Substitutions in a minibinder against a Pentapetalae glutathione transferase

The target was a glutathione transferase from Pentapetalae, possibly one domain of it: MGDEKVVLLDFWPSPFGMRVRTALAVKGIKYKYKEEDLSNKSDLLLKMNPIHKKIPVLIHNGKPVCESLIQVESIDEIWPHKSPLLPTNPYQRAIAKFWADFVEKKIYDLGKKVWTTKGEEQEAAKKEFIECLKLLEGELGNKDYFGGENLGYVDVVLVPFYSWFYAYEKCGNLALKESAPS

The starting design was a 72-residue minibinder: SLFEMLLEDAFEIMLDYRDNNKSVKKTFKELIKKLKKYDEVEDVKATQFDDLIAVKVKGKDFEFFFPFFIEQ

Predicted complex (target, then binder):
Amino acid sequence: MGDEKVVLLDFWPSPFGMRVRTALAVKGIKYKYKEEDLSNKSDLLLKMNPIHKKIPVLIHNGKPVCESLIQVESIDEIWPHKSPLLPTNPYQRAIAKFWADFVEKKIYDLGKKVWTTKGEEQEAAKKEFIECLKLLEGELGNKDYFGGENLGYVDVVLVPFYSWFYAYEKCGNLALKESAPS
Amino acid sequence: SLFEMLLEDAFEIMLDYRDNNKSVKKTFKELIKKLKKYDEVEDVKATQFDDLIAVKVKGKDFEFFFPFFIEQ
């Protein structure tokens, strides 16, 4: 573990890159950050993610892992004892993955619709977005984090969008307890 | 809190951008100028990533990330 080489190909405004950076930071994993110019992608990026040619790309000992949710899960599997993100119980692990998938499929698209549409379409998107946040609030329950006492996998998936919860609290009186790592 | 004040200021600027068809470049300048007024803030970056304008606000002990959707 002390000789492991971790490189992250990223672009600082990417919410997907932020998930990976957060996972590495929470676990205290040292890594080399390489900022990409998306208008002039590096040969390394094109080599390591030839299918989608997108950041973030996590390179561990020369082996690439693509897609932010997969990268965060991989980080958790490589360093399972440093601030674990997913539970070891198979059913609880599946539940965490269900909610991460729910966030990925619902929150991003609905948030986009709320900001970019008007009239009836916008109002429908607001209603559906609030319903989705209430479902997440139900899963959170009385916990400080979705991971319980400590930040978990679902929390890492949500971290890029914490500011949206504040914005919707002002519009819809929806309270969602959150902890923002610096 | 500082987070809330920064977010509210950024949100107000982004609403003005959306509702008044302002240029992206002018909006970045306004974001940087207004958010740097706080003594606690050491750096502000704003840029476009796909369908987002992302704002990063950094100080001694914090780094905040505010994504805002835009039409493409």
């Amino acid at each position: 573990m002390g000789d492991e080489k971790v490189v992250l190909l990223d672009f600082w405004p990417s919410p997907f890159g932020m998930r990976v950076r957060t996972a590495l930071a929470v676990k205290g994993i040292k890594y080399k950050y390489k900022e990409e110019d998306l208008s002039n992608k590096s040969d390394l990026l094109l080599k390591m993610n030839p299918i989608h040619k997108k950041i973030p790309v996590l390179i561990h000992n020369g082996k690439p892992v693509c897609e932010s949710l997969i990268q965060v899960e991989s980080i958790d599997e490589i360093w399972p004892h440093k601030s674990p993100l997913l539970p070891t119980n198979p059913y609880q692990r599946a539940i965490a993955k269900f909610w991460a998938d729910f966030v990925e499929k619902k929150i991003y698209d609905l948030g986009k619709k709320v900001w970019t549409t008007k009239g009836e379409e916008q109002e429908a998107a607001k209603k559906e977005f609030i319903e989705c946040l209430k479902l997440l609030e139900g899963e959170l329950g009385n916990k400080d984090y979705f991971g319980g006492e400590n930040l978990g996998y679902v929390d890492v998936v949500l971290v890029p969008f914490y500011s949206w919860f504040y914005a919707y609290e002002k519009c819809g009186n929806l309270a969602l307890k959150e902890s923002a790592p610096s | 809190s500082l987070f809330e004040m920064l977010l509210e200021d950024a949100f107000e600027i982004m609403l003005d951008y959306r509702d008044n068809n302002k240029s992206v470049k002018k909006t970045f300048k306004e974001l940087i100028k207004k958010l740097k007024k706080y003594d606690e803030v050491e750096d502000v970056k704003a840029t476009q990533f796909d369908d987002l304008i992302a704002v990063k606000v950094k100080g001694k002990d914090f780094e905040f990330f505010f994504p805002f959707f835009i039409e493409q």

Every structure and effect reported here came from computational prediction of the interface, not from measurement.

The first mutant, F49L+F65L, changed two binder strand residues: Phe49, which contacted target Phe11, Pro13, Ser14, Pro15, Leu38 and Ile55, and Phe65, which lay against target Pro13, Pro15, Met18 and Pro160. The predicted interface was less stable. No reliable pose emerged; leucine may have covered this largely nonpolar surface less well at one or both positions.

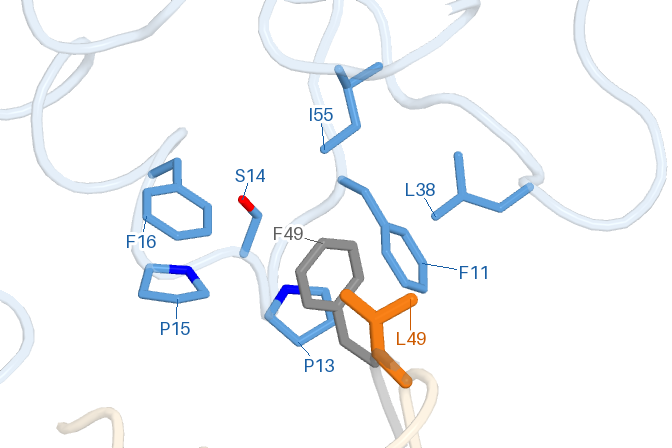
F49L near target Phe11, Pro13, Pro15, Leu38 and Ile55, with the old side chain gray, the new one orange and target residues blue. Only one of the repeated predictions is pictured each time, with dashes for its possible hydrogen bonds; some don't hold up in repeat predictions, and the text doesn't count them.

T47A shortened a first-strand residue that touched target Trp12 and Pro13. According to the prediction, it made the binder better at holding the target, and it was carried forward. Ala47 kept both contacts, and binder Leu52 now reached target Tyr108. A small nonpolar side chain may have let the sheet settle against the target loop.

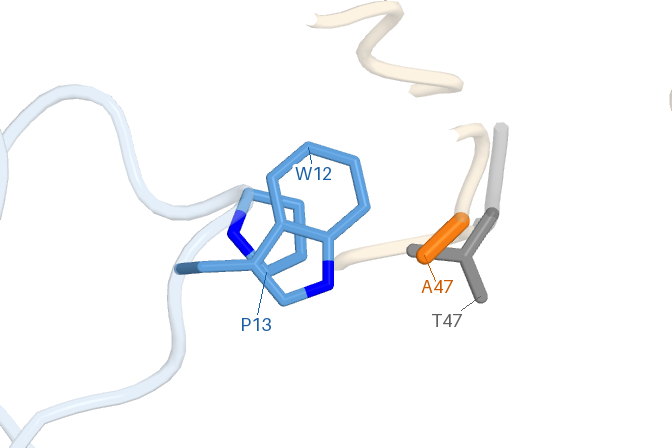
T47A beside target Trp12 and Pro13.

L15F+F66L altered Leu15, which rested on target Trp115 from the first helix, and Phe66, which met target Ser163 from the third strand. Swapped into the best design so far, the pair greatly impaired predicted binding. Phe15 still touched Trp115, but Leu66 made no steady contact. Binder Phe3 and Leu7 lost Ser163, and binder Arg18 lost a hydrogen bond to the Trp115 backbone. This suggested a displaced helix, though neither substitution was tested alone.

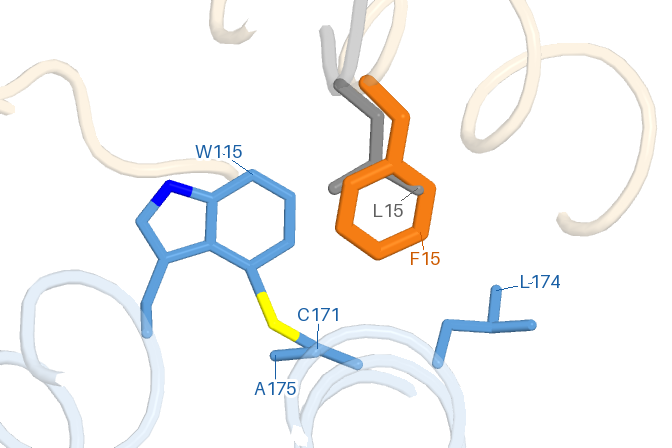
L15F with target Trp115, Cys171, Leu174 and Ala175.

L52A trimmed the second-strand leucine that contacted target Pro15 and Tyr108. The modelled interface became less stable. Ala52 held neither contact, probably because a methyl group was too short to reach the two rings.

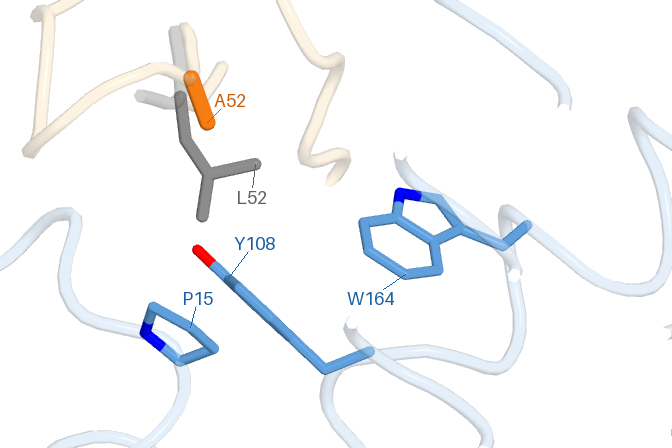
L52A with target Pro15, Tyr108 and Trp164.

K45D reversed the charge of a first-strand residue lying against target Trp12. The binder was predicted to hold the target about as well as before, and Lys45 was retained. Asp45 still touched Trp12, as binder Ala54 now did, suggesting that the sign of the charge mattered little here.

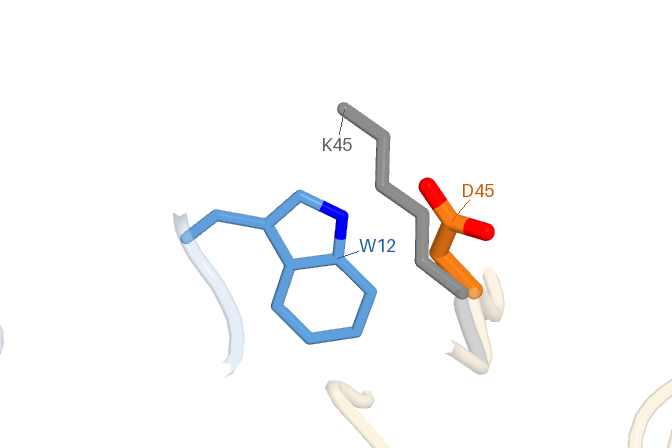
K45D beside target Trp12.

F49E placed an acid at Phe49, whose contacts around target Pro13 and Leu38 now also included target Phe16. The substitution severely impaired computed binding. Glu49 kept only target Phe11, Ser14 and Leu38, and binder Leu52 lost target Tyr108. The carboxylate probably filled this hydrophobic site poorly and was costly to remove from water.

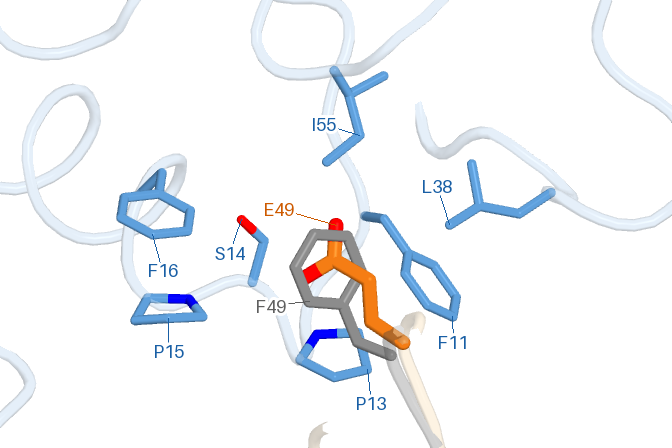
F49E among target Phe11, Pro13, Ser14, Pro15, Phe16, Leu38 and Ile55.

E4I+F49E combined the same substitution with one at first-helix Glu4, which hydrogen-bonded to target Tyr166. The predicted interface was far less stable than in the best design so far. The binder could not be placed with confidence, and because F49E alone had caused a large loss, the effect of E4I remained unknown.

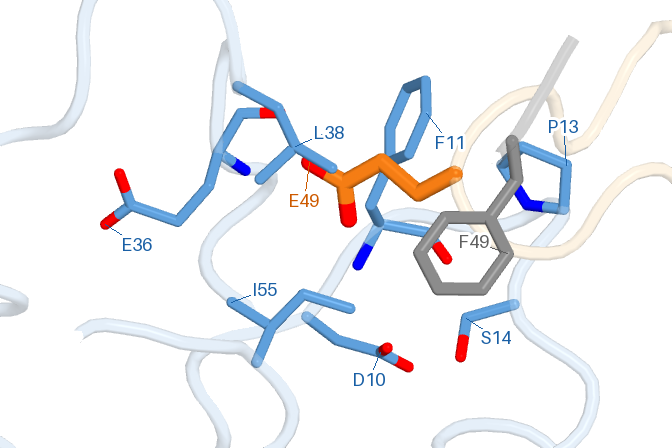
F49E, with the mutant laid onto the earlier design's pose, near target Asp10, Phe11, Glu36, Leu38 and Ile55.

A54K+E63D changed second-strand Ala54, which touched target Pro13, and third-strand Glu63, which had no steady target contact. According to the prediction, the mutant was much worse at holding the target. It gave no dependable pose. A long, charged lysine may have crowded the target loop, although a contribution from E63D could not be excluded.

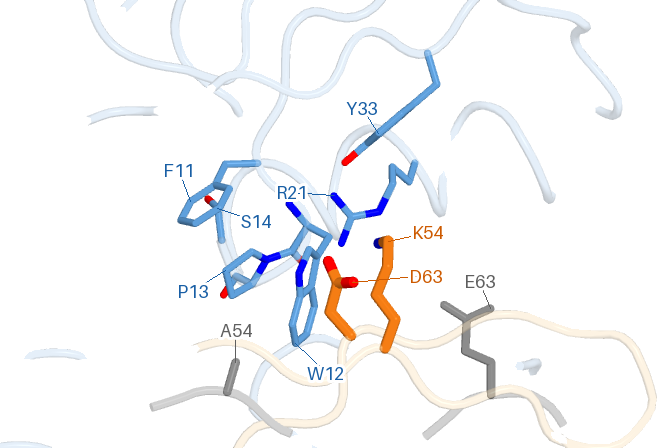
A54K+E63D, laid onto the earlier design's pose, near target Trp12, Pro13, Arg21 and Tyr33.

K45M+F66N replaced the lysine on target Trp12 and the phenylalanine on target Ser163. Together the substitutions sharply reduced predicted binding. Met45 stayed on Trp12, but Asn66 only grazed target Ser163 and Trp164. Binder Phe3 and Leu7 again lost Ser163, and binder Glu4 lost its packing against target Tyr166. Both mutants lacking Phe66 thus shed helix contacts, suggesting that its ring helped position the helix, though each carried a second substitution.

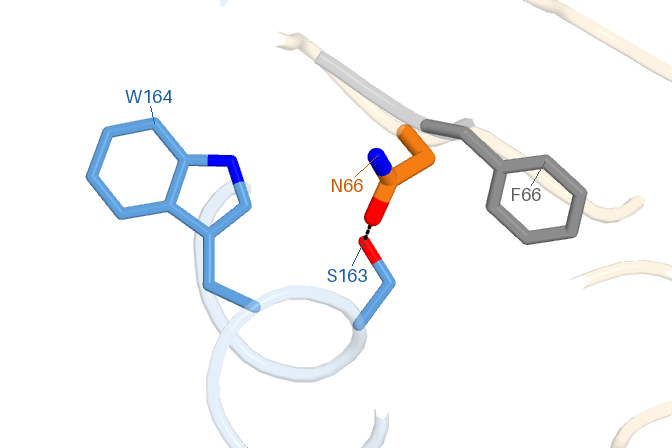
F66N beside target Ser163 and Trp164.

D61K+P67Y altered Asp61, a loop residue without steady target contact, and third-strand Pro67, which lay against target Trp164 and formed a backbone hydrogen bond to it. The modelled interface was more stable, and both substitutions were carried forward. Tyr67 kept that bond, added hydrogen bonds to the backbone of target Pro13 and Ser14, and contacted target Pro13, Pro15, Met18 and Pro160. Binder Phe65 moved from Pro13 and Pro15 to target Trp12, while binder Phe66 left target Ser163. Lys61 made no steady contact, so the tyrosine was the likelier contributor, but this mutant did not separate the two.

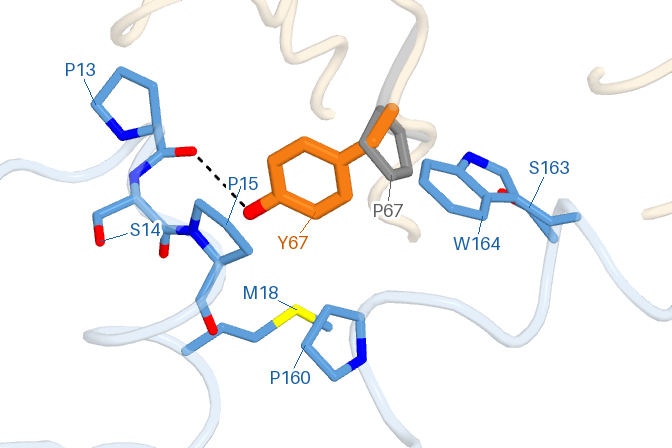
P67Y among target Pro13, Ser14, Pro15, Met18, Pro160 and Trp164.

R18V shortened the first-helix arginine that lay against target Trp115 and hydrogen-bonded to its backbone. The binder was predicted to hold the target less well. Val18 still touched Trp115, but its side chain could not donate a hydrogen bond, which likely explained the loss.

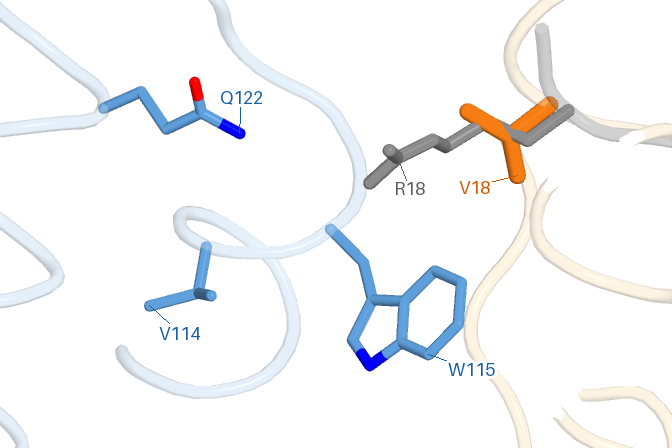
R18V with target Val114, Trp115 and Gln122.

D51F replaced a loop aspartate that formed a hydrogen bond with target Tyr108 and a salt bridge with target Lys112. In the best design so far, it greatly weakened computed binding. No reliable pose was obtained, but phenylalanine could supply neither polar interaction and may also have been too bulky.

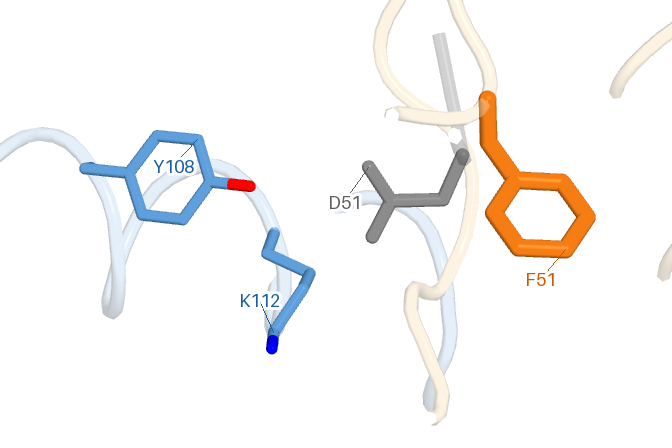
D51F beside target Tyr108 and Lys112.

Y67Q exchanged the tyrosine lodged among target Pro13, Pro15, Met18 and Pro160 for a flexible amide. The predicted interface was far less stable. Gln67 retained hydrogen bonds to target Pro13 and Trp164 and contact with Pro15, but lost the bond to target Ser14 and the remaining packing. The site appeared to favor a ring that filled the space while presenting a hydroxyl to the target backbone.

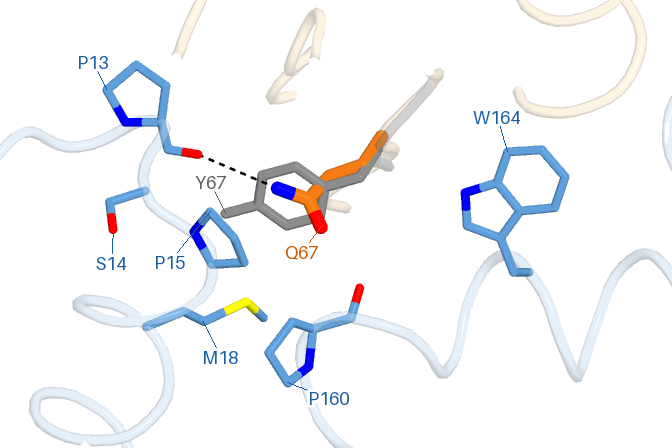
Y67Q among target Pro13, Ser14, Pro15, Met18, Pro160 and Trp164.

D50E lengthened a loop residue that had no steady target contact. According to the prediction, it improved the binder's hold, and it was carried forward. Glu50 only brushed target Phe16 and Lys54, while binder Asp51 lost packing against target Lys112 but kept the salt bridge. Longer reach may have helped, although such faint contacts did not fully explain the gain.

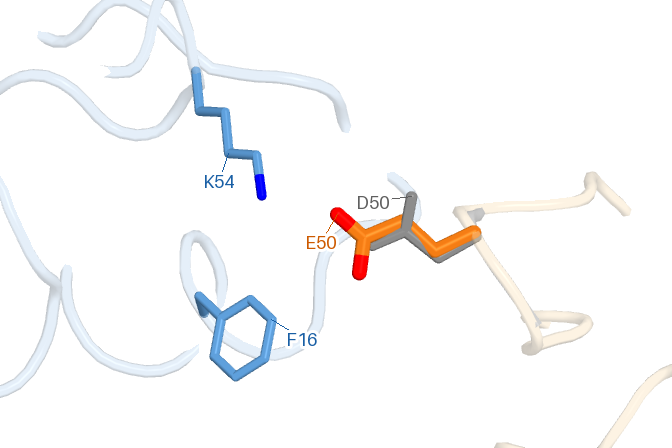
D50E near target Phe16 and Lys54.

E50Q removed the charge from this glutamate near target Phe16 and Lys54. The substitution left predicted binding essentially unaltered, and Glu50 was retained. Gln50 grazed only Phe16, suggesting that length mattered more than attraction to the lysine.

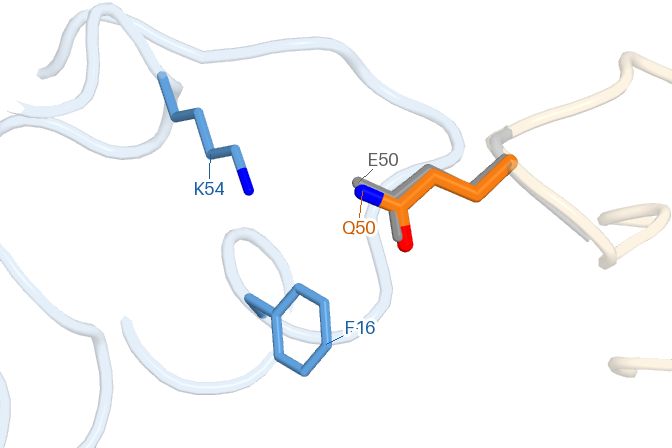
E50Q near target Phe16 and Lys54.

E8A truncated first-helix Glu8, which had bonded to target Tyr166 and Lys170 in the starting design but no longer made steady contact. The modelled interface was about as stable as before, and the substitution was not adopted. Ala8 also lacked steady contact, consistent with a position that had become peripheral.

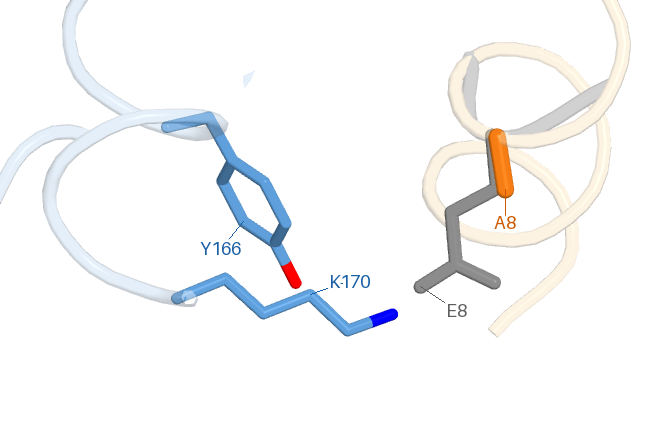
E8A near target Tyr166 and Lys170.

F49M put a flexible nonpolar chain in place of the ring seated among target Phe11, Pro13, Ser14, Pro15, Phe16, Leu38 and Ile55. The binder was predicted to be much worse at holding the target. Met49 lost Pro15, Phe16 and Ile55, and binder Asp51 shifted its packing from target Tyr108 to Lys112. Hydrophobicity alone seemed insufficient without the breadth of the ring.

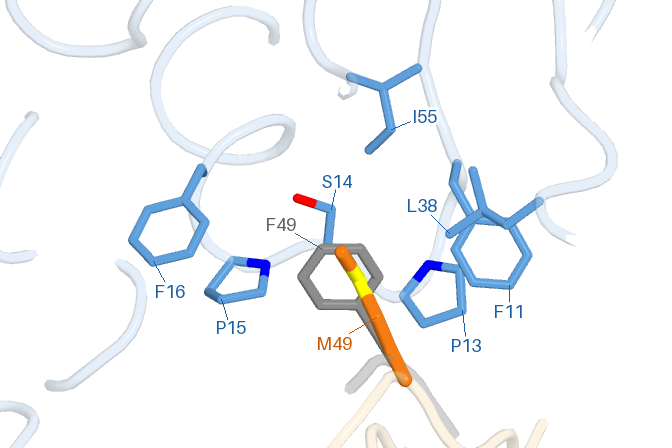
F49M among target Phe11, Pro13, Ser14, Pro15, Phe16, Leu38 and Ile55.

The best design overall carried T47A+D50E+D61K+P67Y, and its confidently predicted interface ranked far above that of the starting design: SLFEMLLEDAFEIMLDYRDNNKSVKKTFKELIKKLKKYDEVEDVKAAQFEDLIAVKVKGKKFEFFFYFFIEQ

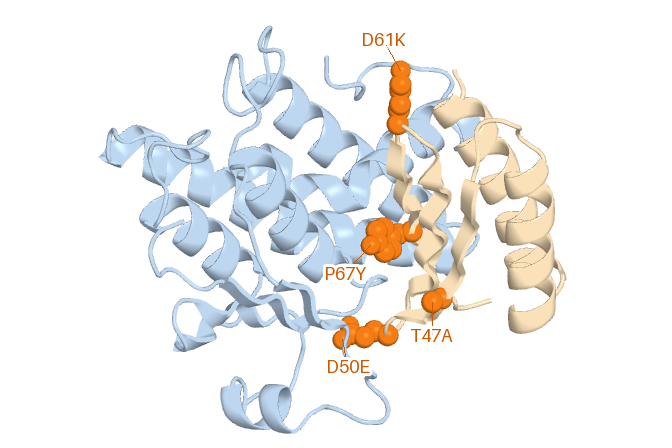
The final complex, with the target pale blue, the binder pale orange and the side chains of T47A+D50E+D61K+P67Y as orange spheres.

Taken together, the predictions favored two binder aromatics around the target segment from Phe11 to Phe16: phenylalanine at position 49 for broad packing, and tyrosine at 67 for packing and hydrogen bonds to the target backbone. Nearby on the binder, they favored a small alanine at 47, leucine at 52, the length of glutamate or glutamine at 50, and aspartate at 51 facing target Tyr108 and Lys112. Target Trp115 was engaged by binder Phe11, Met14, Leu15, Phe68 and Phe69, with a hydrogen-bonding arginine preferred at 18. Binder position 45 tolerated charge reversal, and position 8 tolerated alanine. The predictions disfavored giving up the ring at 49 or 67, shortening Leu52, or replacing Arg18 or Asp51 with the nonpolar residues tried. On the weaker evidence of paired substitutions, they also favored keeping binder Ala54 small and Phe66 aromatic.